# Shaping a nanobody to a Sutterellaceae transcriptional regulator

The surface covered by this nanobody was a patch of helices and an adjoining loop on a transcriptional regulator from Sutterellaceae. It offered nonpolar side chains to rest against, exposed backbone for hydrogen bonding, and positive charges from arginine and lysine.

Target sequence: MKNLSFLAVCNFFGSQRKTAEILNCSPAFVGHVVHGRRPIPVRWAPIIERASCGKFKCEELIPNFPWGVVRTAKVDS

Starting nanobody: EVQLVESGGGLVQPGGSLRLSCAASGYTDSILYTGWYRQAPGKGREFVAAIRIDGETKYADSVKGRFTISRDNSKNTVYLQMNSLRAEDTAVYYCAALAVLRGLRDYWGQGTQVTVSS

Structure prediction before any mutation:
Amino acid sequence: MKNLSFLAVCNFFGSQRKTAEILNCSPAFVGHVVHGRRPIPVRWAPIIERASCGKFKCEELIPNFPWGVVRTAKVDS
Amino acid sequence: EVQLVESGGGLVQPGGSLRLSCAASGYTDSILYTGWYRQAPGKGREFVAAIRIDGETKYADSVKGRFTISRDNSKNTVYLQMNSLRAEDTAVYYCAALAVLRGLRDYWGQGTQVTVSS
């Protein structure tokens, strides 16, 4: 069963190979996630959101993770 | 590498307009998006506007309706059209790009001064 949300990410970046470069992982691993053999790793979601300038959101990619905690983390002071 | 050069800053009266340019060179095909940020004296750098590789745009609420970001791919140049300028728009404006060059890398221009004063 394909992960259509992640396939849309790969198409936005241009290819699975380009997506692997952005995520600093193997193209084979990207292919496994596209085909539903592995889940989207949690660490990928912020990278995808940043690299897409907000087109894909963490909450959309991995809806069952508490992103509210991550988003309220602050570095000033 | 990617190099960014801003131009078009200057002194303008309130209500006036300026157009900033950000010319990119080097590995420009690796750019995922280009944006404008600004920093007023004594304040942190704040997001102004961005344009993604798919051409969609994003704006800070404070500039929405007054500023327009656009891109000319034939010139590798991103523009920021600033209309209805106000004193609070006074800042150094920076062009920045996020690119994929052996990982995600940020590139910044040197900045161009925009001053809105009578």

Residues are numbered sequentially along each chain, without an antibody numbering scheme. All three binding loops reached the target at the start: CDR1 through Leu32 and Tyr33, CDR2 through Arg52, Ile53 and Asp54, and CDR3 through Leu98, Val100, Leu104 and Asp106.

A script chose the changes, applying them to the current lead, the best design up to that point. Nothing was measured in a lab; every structure and effect on binding was a model's prediction.

1. Changing the binder's tyrosine 33 to isoleucine was predicted to diminish binding sharply. In CDR1, Tyr33 had hydrogen-bonded to the backbone of target Arg50 and rested against target Cys53. The candidate could not be placed on the target with confidence, perhaps because isoleucine has neither a flat ring nor a polar group.

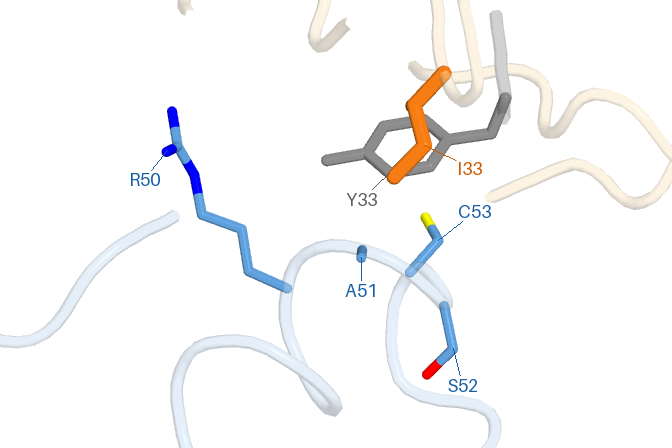
Tyrosine 33 to isoleucine near target Arg50 and Cys53, with the old side chain in gray, the new one in orange and target residues in blue. Only one of the repeated predictions is pictured each time, with dashes for its possible hydrogen bonds; the description keeps to bonds found in a majority of the models.

2. With isoleucine 53 changed to methionine in CDR2, predicted binding was essentially unchanged. Both side chains lay against target Phe12, suggesting that this aromatic ring could accept either a branched or a flexible nonpolar partner. The current lead kept its isoleucine.

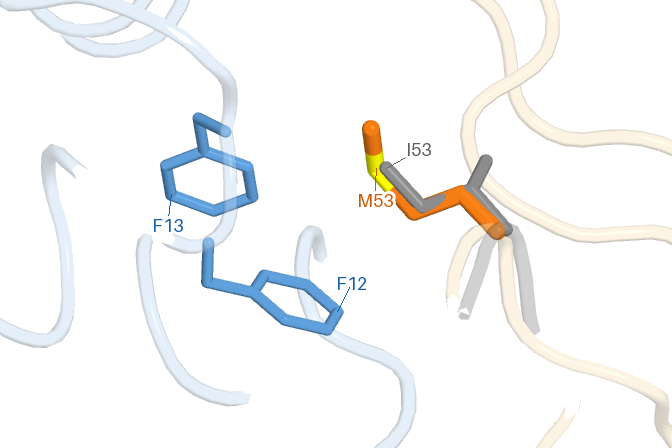
Isoleucine 53 to methionine, beside target Phe12 and Phe13.

3. The candidate changing leucine 104 to tyrosine in CDR3 underperformed badly in silico. Leu104 had sat against target Ala51, a small nonpolar residue on a helix. No reliable binding arrangement emerged with tyrosine, whose longer, rigid side chain may have been hard to fit there.

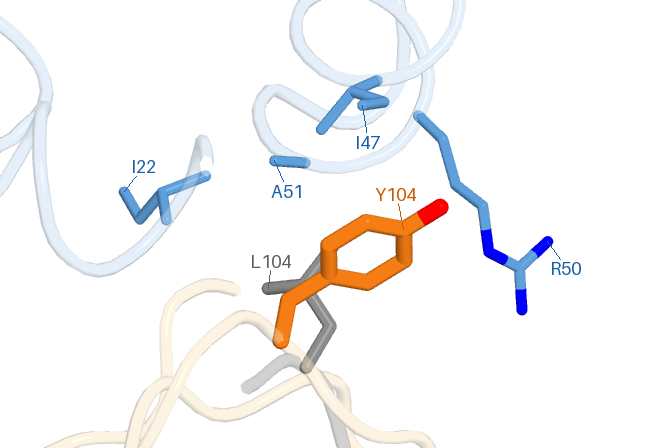
Leucine 104 to tyrosine, with target Ile22, Ile47, Arg50 and Ala51.

4. Changing the same binder residue, leucine 104, to glycine was computed to be strongly unfavorable. Glycine removed the side chain that had met target Ala51, and the nanobody's position became uncertain. Together with the tyrosine result, this suggested a preference for a medium-sized nonpolar group.

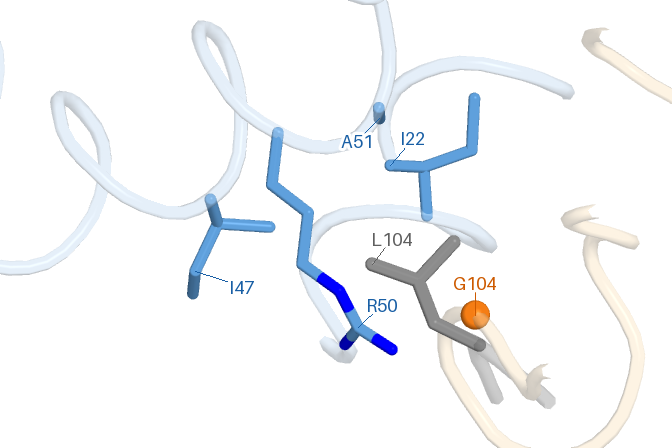
Leucine 104 to glycine, overlaid on the earlier design's pose near target Ile22, Ile47, Arg50 and Ala51.

5. A candidate combining tyrosine 33 to phenylalanine in CDR1 with leucine 98 to isoleucine in CDR3 was predicted to bind worse. Both original residues had contacted target Arg50, and the new complex was too uncertain to interpret. Phenylalanine lacks the hydroxyl that probably made Tyr33's hydrogen bond, while isoleucine branches closer to the backbone than leucine. Either change could have been responsible.

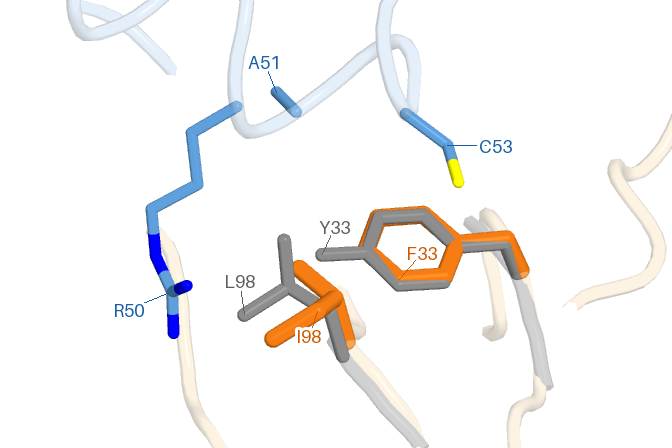
Tyrosine 33 to phenylalanine and leucine 98 to isoleucine, with target Arg50, Ala51 and Cys53.

6. When the binder's tyrosine 33 was changed to valine, predicted binding was reduced. No dependable placement was found. Short and nonpolar, valine presumably could not reproduce tyrosine's combination of covering target Cys53 and bonding to the backbone of target Arg50.

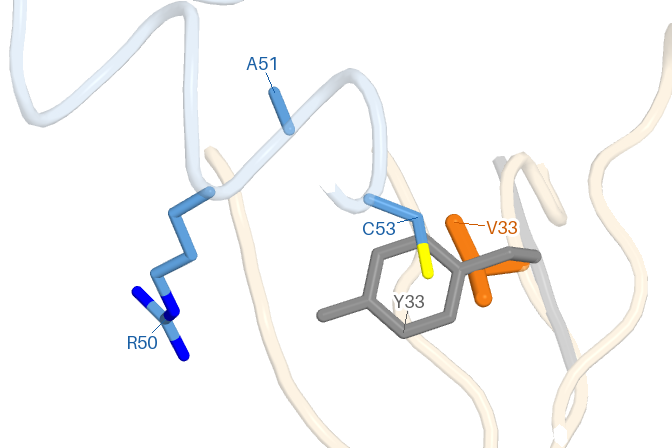
Tyrosine 33 to valine, superimposed on the earlier design's pose beside target Arg50, Ala51 and Cys53.

7. Changing alanine 50 to serine in CDR2 was predicted to diminish binding greatly. Ala50 had only grazed target Cys53, yet the serine candidate had no convincing docked position. So faint a contact did not explain the size of the loss, though burying a hydroxyl without a hydrogen-bond partner can be costly.

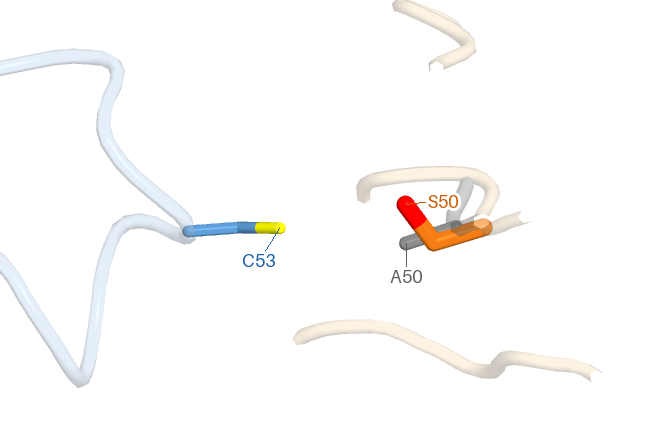
Alanine 50 to serine, next to target Cys53.

8. Lengthening aspartate 54 to glutamate in CDR2 was computed to be unfavorable. Asp54 had leaned on target Phe12 and formed a salt bridge with target Lys55. Glutamate's contacts could not be established, but since the charge was preserved, its extra carbon may have put the acidic group in a less suitable spot.

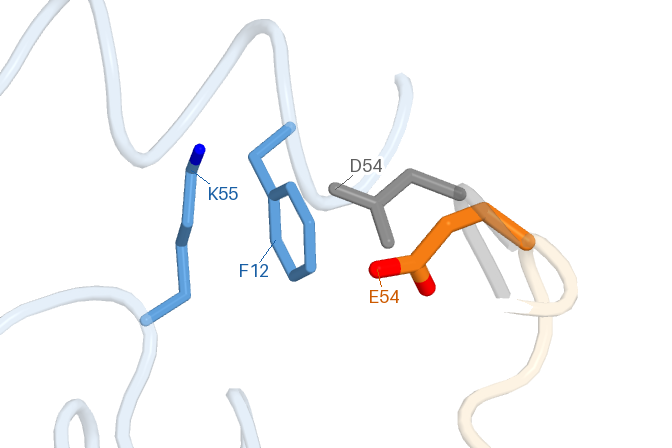
Aspartate 54 to glutamate, with target Phe12 and Lys55.

9. Pairing leucine 32 to glutamate in CDR1 with leucine 104 to tyrosine in CDR3 gave a candidate predicted to bind far worse. Leu32 had covered target Ile22 and Ala51, an unlikely home for a charge, and no trustworthy complex emerged. The tyrosine change had already been very unfavorable alone, so glutamate's share was unknown.

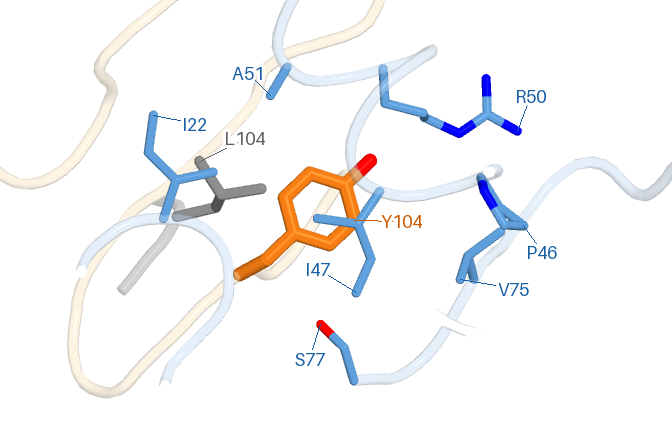
Leucine 104 to tyrosine, among target residues including Ile22, Ile47, Arg50 and Ala51.

10. The candidate changing alanine 50 to valine in CDR2 outperformed the current lead in silico. Valine settled against target Cys53, which alanine had only brushed. Nearby, binder Lys58 took over from binder Arg52 in hydrogen-bonding to the Cys53 backbone. Given the serine result, added nonpolar bulk seemed to suit this spot, probably by filling a small gap. This candidate became the current lead.

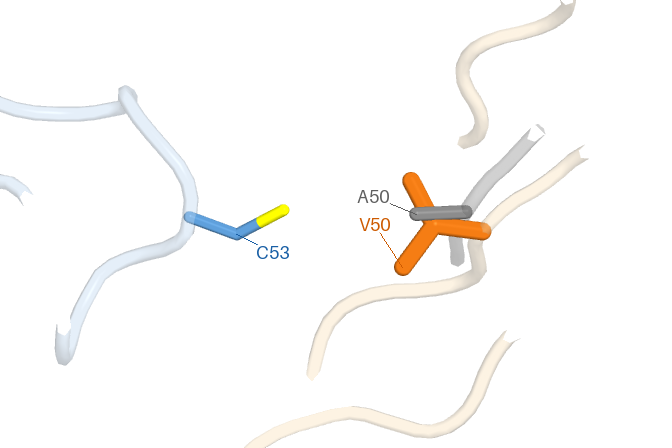
Alanine 50 to valine, next to target Cys53.

11. After a change of arginine 52 to tyrosine in CDR2, predicted binding was greatly reduced. Arg52 had lain along target Cys53 and Lys55, close to the lysine's positive charge. Removing that repulsion might have looked helpful, but the candidate could not be docked reliably. Arginine's long, flexible shape may have mattered more than the nearby like charge.

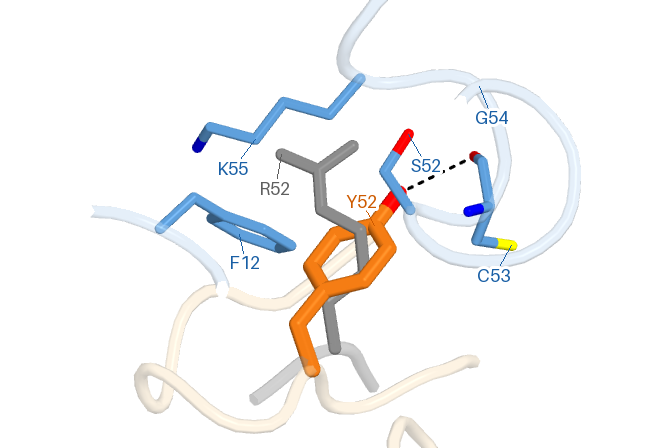
Arginine 52 to tyrosine, with target Phe12 and the stretch from Ser52 to Lys55.

12. Together, tyrosine 33 to histidine in CDR1 and arginine 102 to glycine in CDR3 were predicted to boost binding. Histidine, another polar ring, kept the hydrogen bond to the target's Arg50 backbone and the contact with Cys53, though not the one with Ala51. Binder position 102 had no lasting contact before or after. Meanwhile, binder Arg52 reached target Phe12, bonded to the backbone of target Ser52 and Cys53, and no longer crowded the charge of target Lys55, while binder Lys58 lost its hydrogen bond. That rearrangement may explain the gain, but neither change could be credited alone. Both were carried forward.

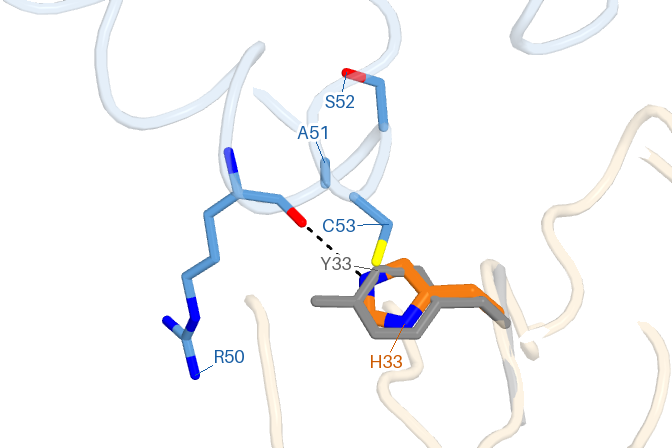
Tyrosine 33 to histidine, beside target Arg50, Ala51, Ser52 and Cys53.

13. Changing leucine 104 to glutamate in CDR3 was computed to be highly unfavorable. In the current lead, Leu104 touched both Arg50 and Ala51 of the target. Glutamate could in principle have paired with that arginine, but no clear binding mode appeared. As with tyrosine and glycine, the likely cost was losing leucine's nonpolar fit.

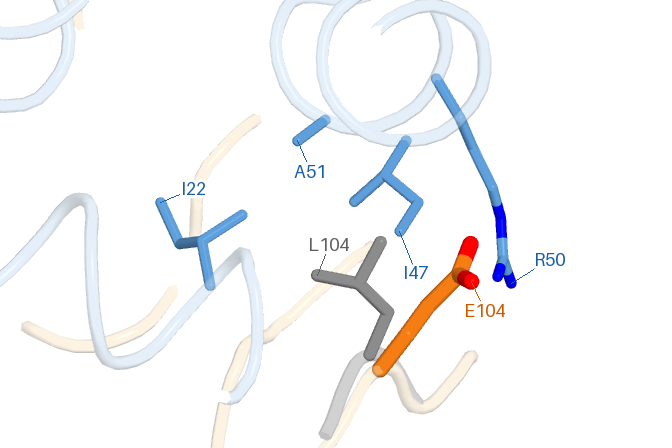
Leucine 104 to glutamate, overlaid on the earlier design's pose with target Ile22, Ile47, Arg50 and Ala51.

14. With glutamate 56 shortened to aspartate in CDR2, predicted binding was improved. Glu56 had both pressed against target Lys55 and formed a salt bridge with it, whereas Asp56 kept only the bridge. The contacts alone did not explain the gain, although a shorter side chain may give up less freedom when held in place. Asp56 joined the current lead.

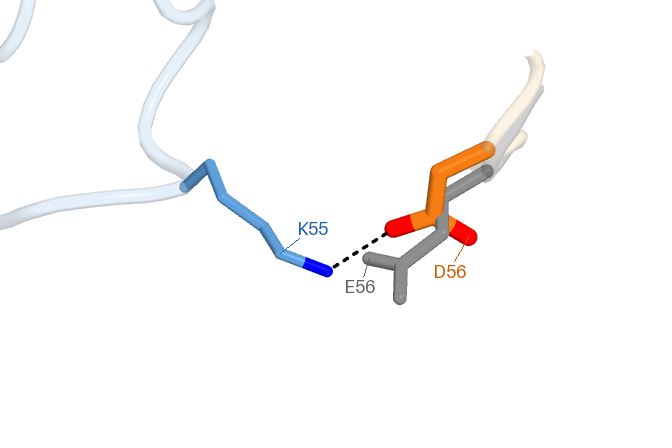
Glutamate 56 to aspartate, next to target Lys55.

15. A candidate changing arginine 52 to glutamate in CDR2 was predicted to bind much worse. By then Arg52 touched the target's Phe12, Cys53 and Lys55 and bonded to its backbone at Ser52 and Cys53. The new placement was unreliable. Glutamate is shorter and cannot donate hydrogen bonds as arginine does, which probably outweighed any attraction to Lys55.

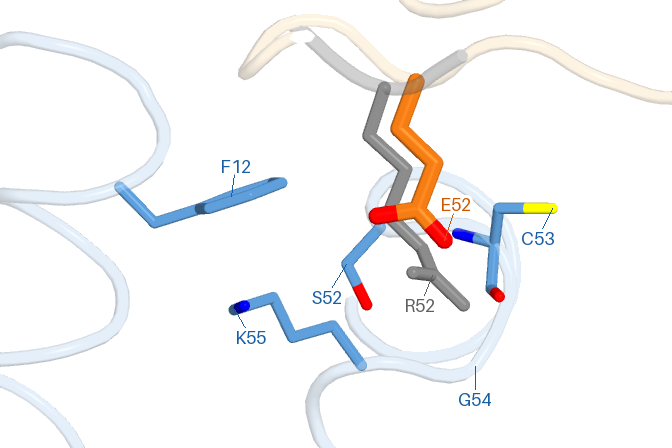
Arginine 52 to glutamate, near target Phe12, Ser52, Cys53 and Lys55.

16. With leucine 98 changed to tryptophan in CDR3, the nanobody underperformed by a wide margin in silico. Leu98 had rested against target Arg50, which also formed a salt bridge with binder Asp106. The bulky double ring may have crowded this area, though there was no credible complex in which to check.

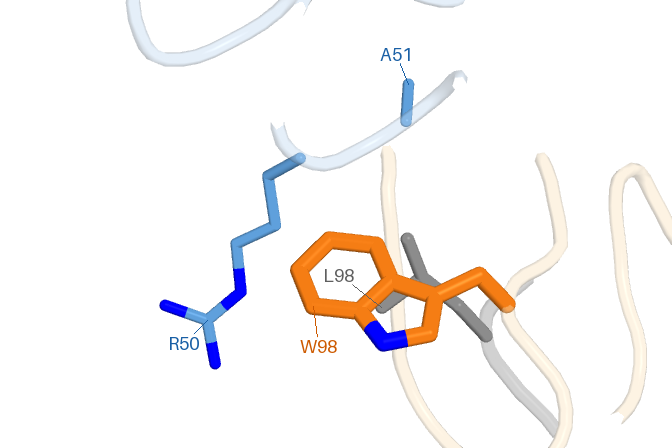
Leucine 98 to tryptophan, beside target Arg50 and Ala51.

17. Changing both histidine 33 to glycine and leucine 104 to glycine in the binder was predicted to diminish binding severely. This removed side chains that had engaged target Arg50, Ala51 and Cys53, and left the nanobody without a well-defined position. Glycine at 104 had been very unfavorable in an earlier lead, so the cost of losing histidine could not be separated out.

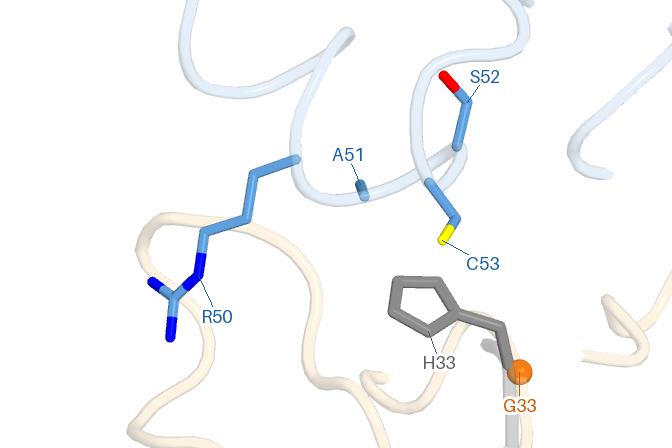
Histidine 33 to glycine, superimposed on the earlier design's pose near target Arg50 through Cys53.

18. The combination of aspartate 29 to serine and histidine 33 to lysine, both in CDR1, was computed to be very unfavorable. The nanobody was modelled in a different pose. Lys33 left histidine's partners, target Arg50 and Cys53, to bond with the target's backbone at Val69, Val70, Thr72 and Lys74 and touch its Val70 and Val75. Binder position 29 traded a glancing contact with target Lys18 for one with target Arg43. The new contacts apparently did not make up for the original fit, and neither change was tested alone.

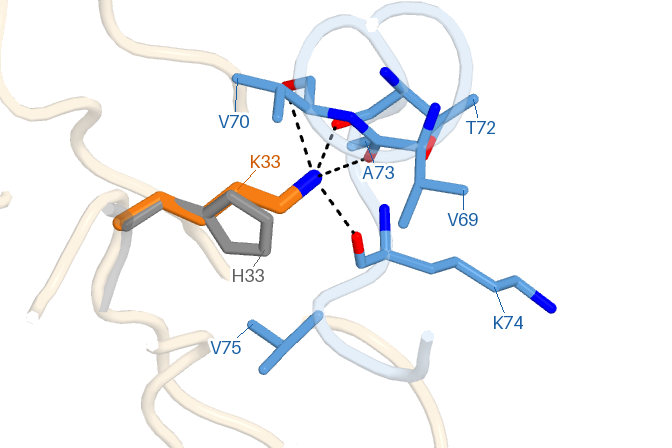
Histidine 33 to lysine, with the old binder overlaid on the new pose near target Val69, Val70, Thr72, Lys74 and Val75.

The best design overall was candidate 14, which carried tyrosine 33 to histidine, alanine 50 to valine, glutamate 56 to aspartate and arginine 102 to glycine. It was predicted to bind far better than the starting nanobody, and its interface was modelled with confidence.

Final nanobody: EVQLVESGGGLVQPGGSLRLSCAASGYTDSILHTGWYRQAPGKGREFVAVIRIDGDTKYADSVKGRFTISRDNSKNTVYLQMNSLRAEDTAVYYCAALAVLGGLRDYWGQGTQVTVSS

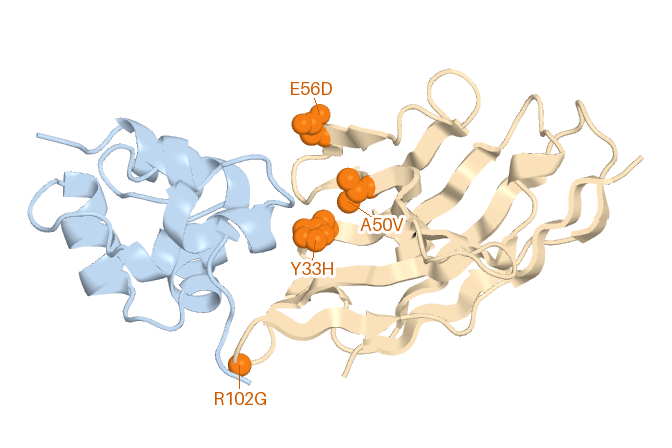
The whole final complex, with the target in pale blue, the binder in pale orange and side chains that differ from the start as orange spheres.

Against the target's helices, the predictions favored medium-sized nonpolar side chains. Binder Leu98 and Leu104 covered the area around target Arg50 and Ala51, and binder Leu32 and Val100 met target Ile22. Either isoleucine or methionine at binder position 53 suited target Phe12. Binder Asp106 paired with target Arg50, though it and Val100 were never varied.

Around the target's loop and the helix end before it, the predictions favored close packing combined with backbone hydrogen bonds. On the binder, that meant a polar ring such as histidine or tyrosine at 33, a compact nonpolar valine at 50, and arginine at 52. Aspartate was preferred to glutamate at both 54 and 56, with Asp56 holding the final salt bridge to target Lys55.

The predictions argued against aliphatic side chains at binder position 33, serine at 50, tyrosine or glutamate at 52, and tryptophan at 98. At 104, enlarging, removing or charging the side chain all fared poorly, and a nearby positive charge on the target was not reason enough to introduce an acid.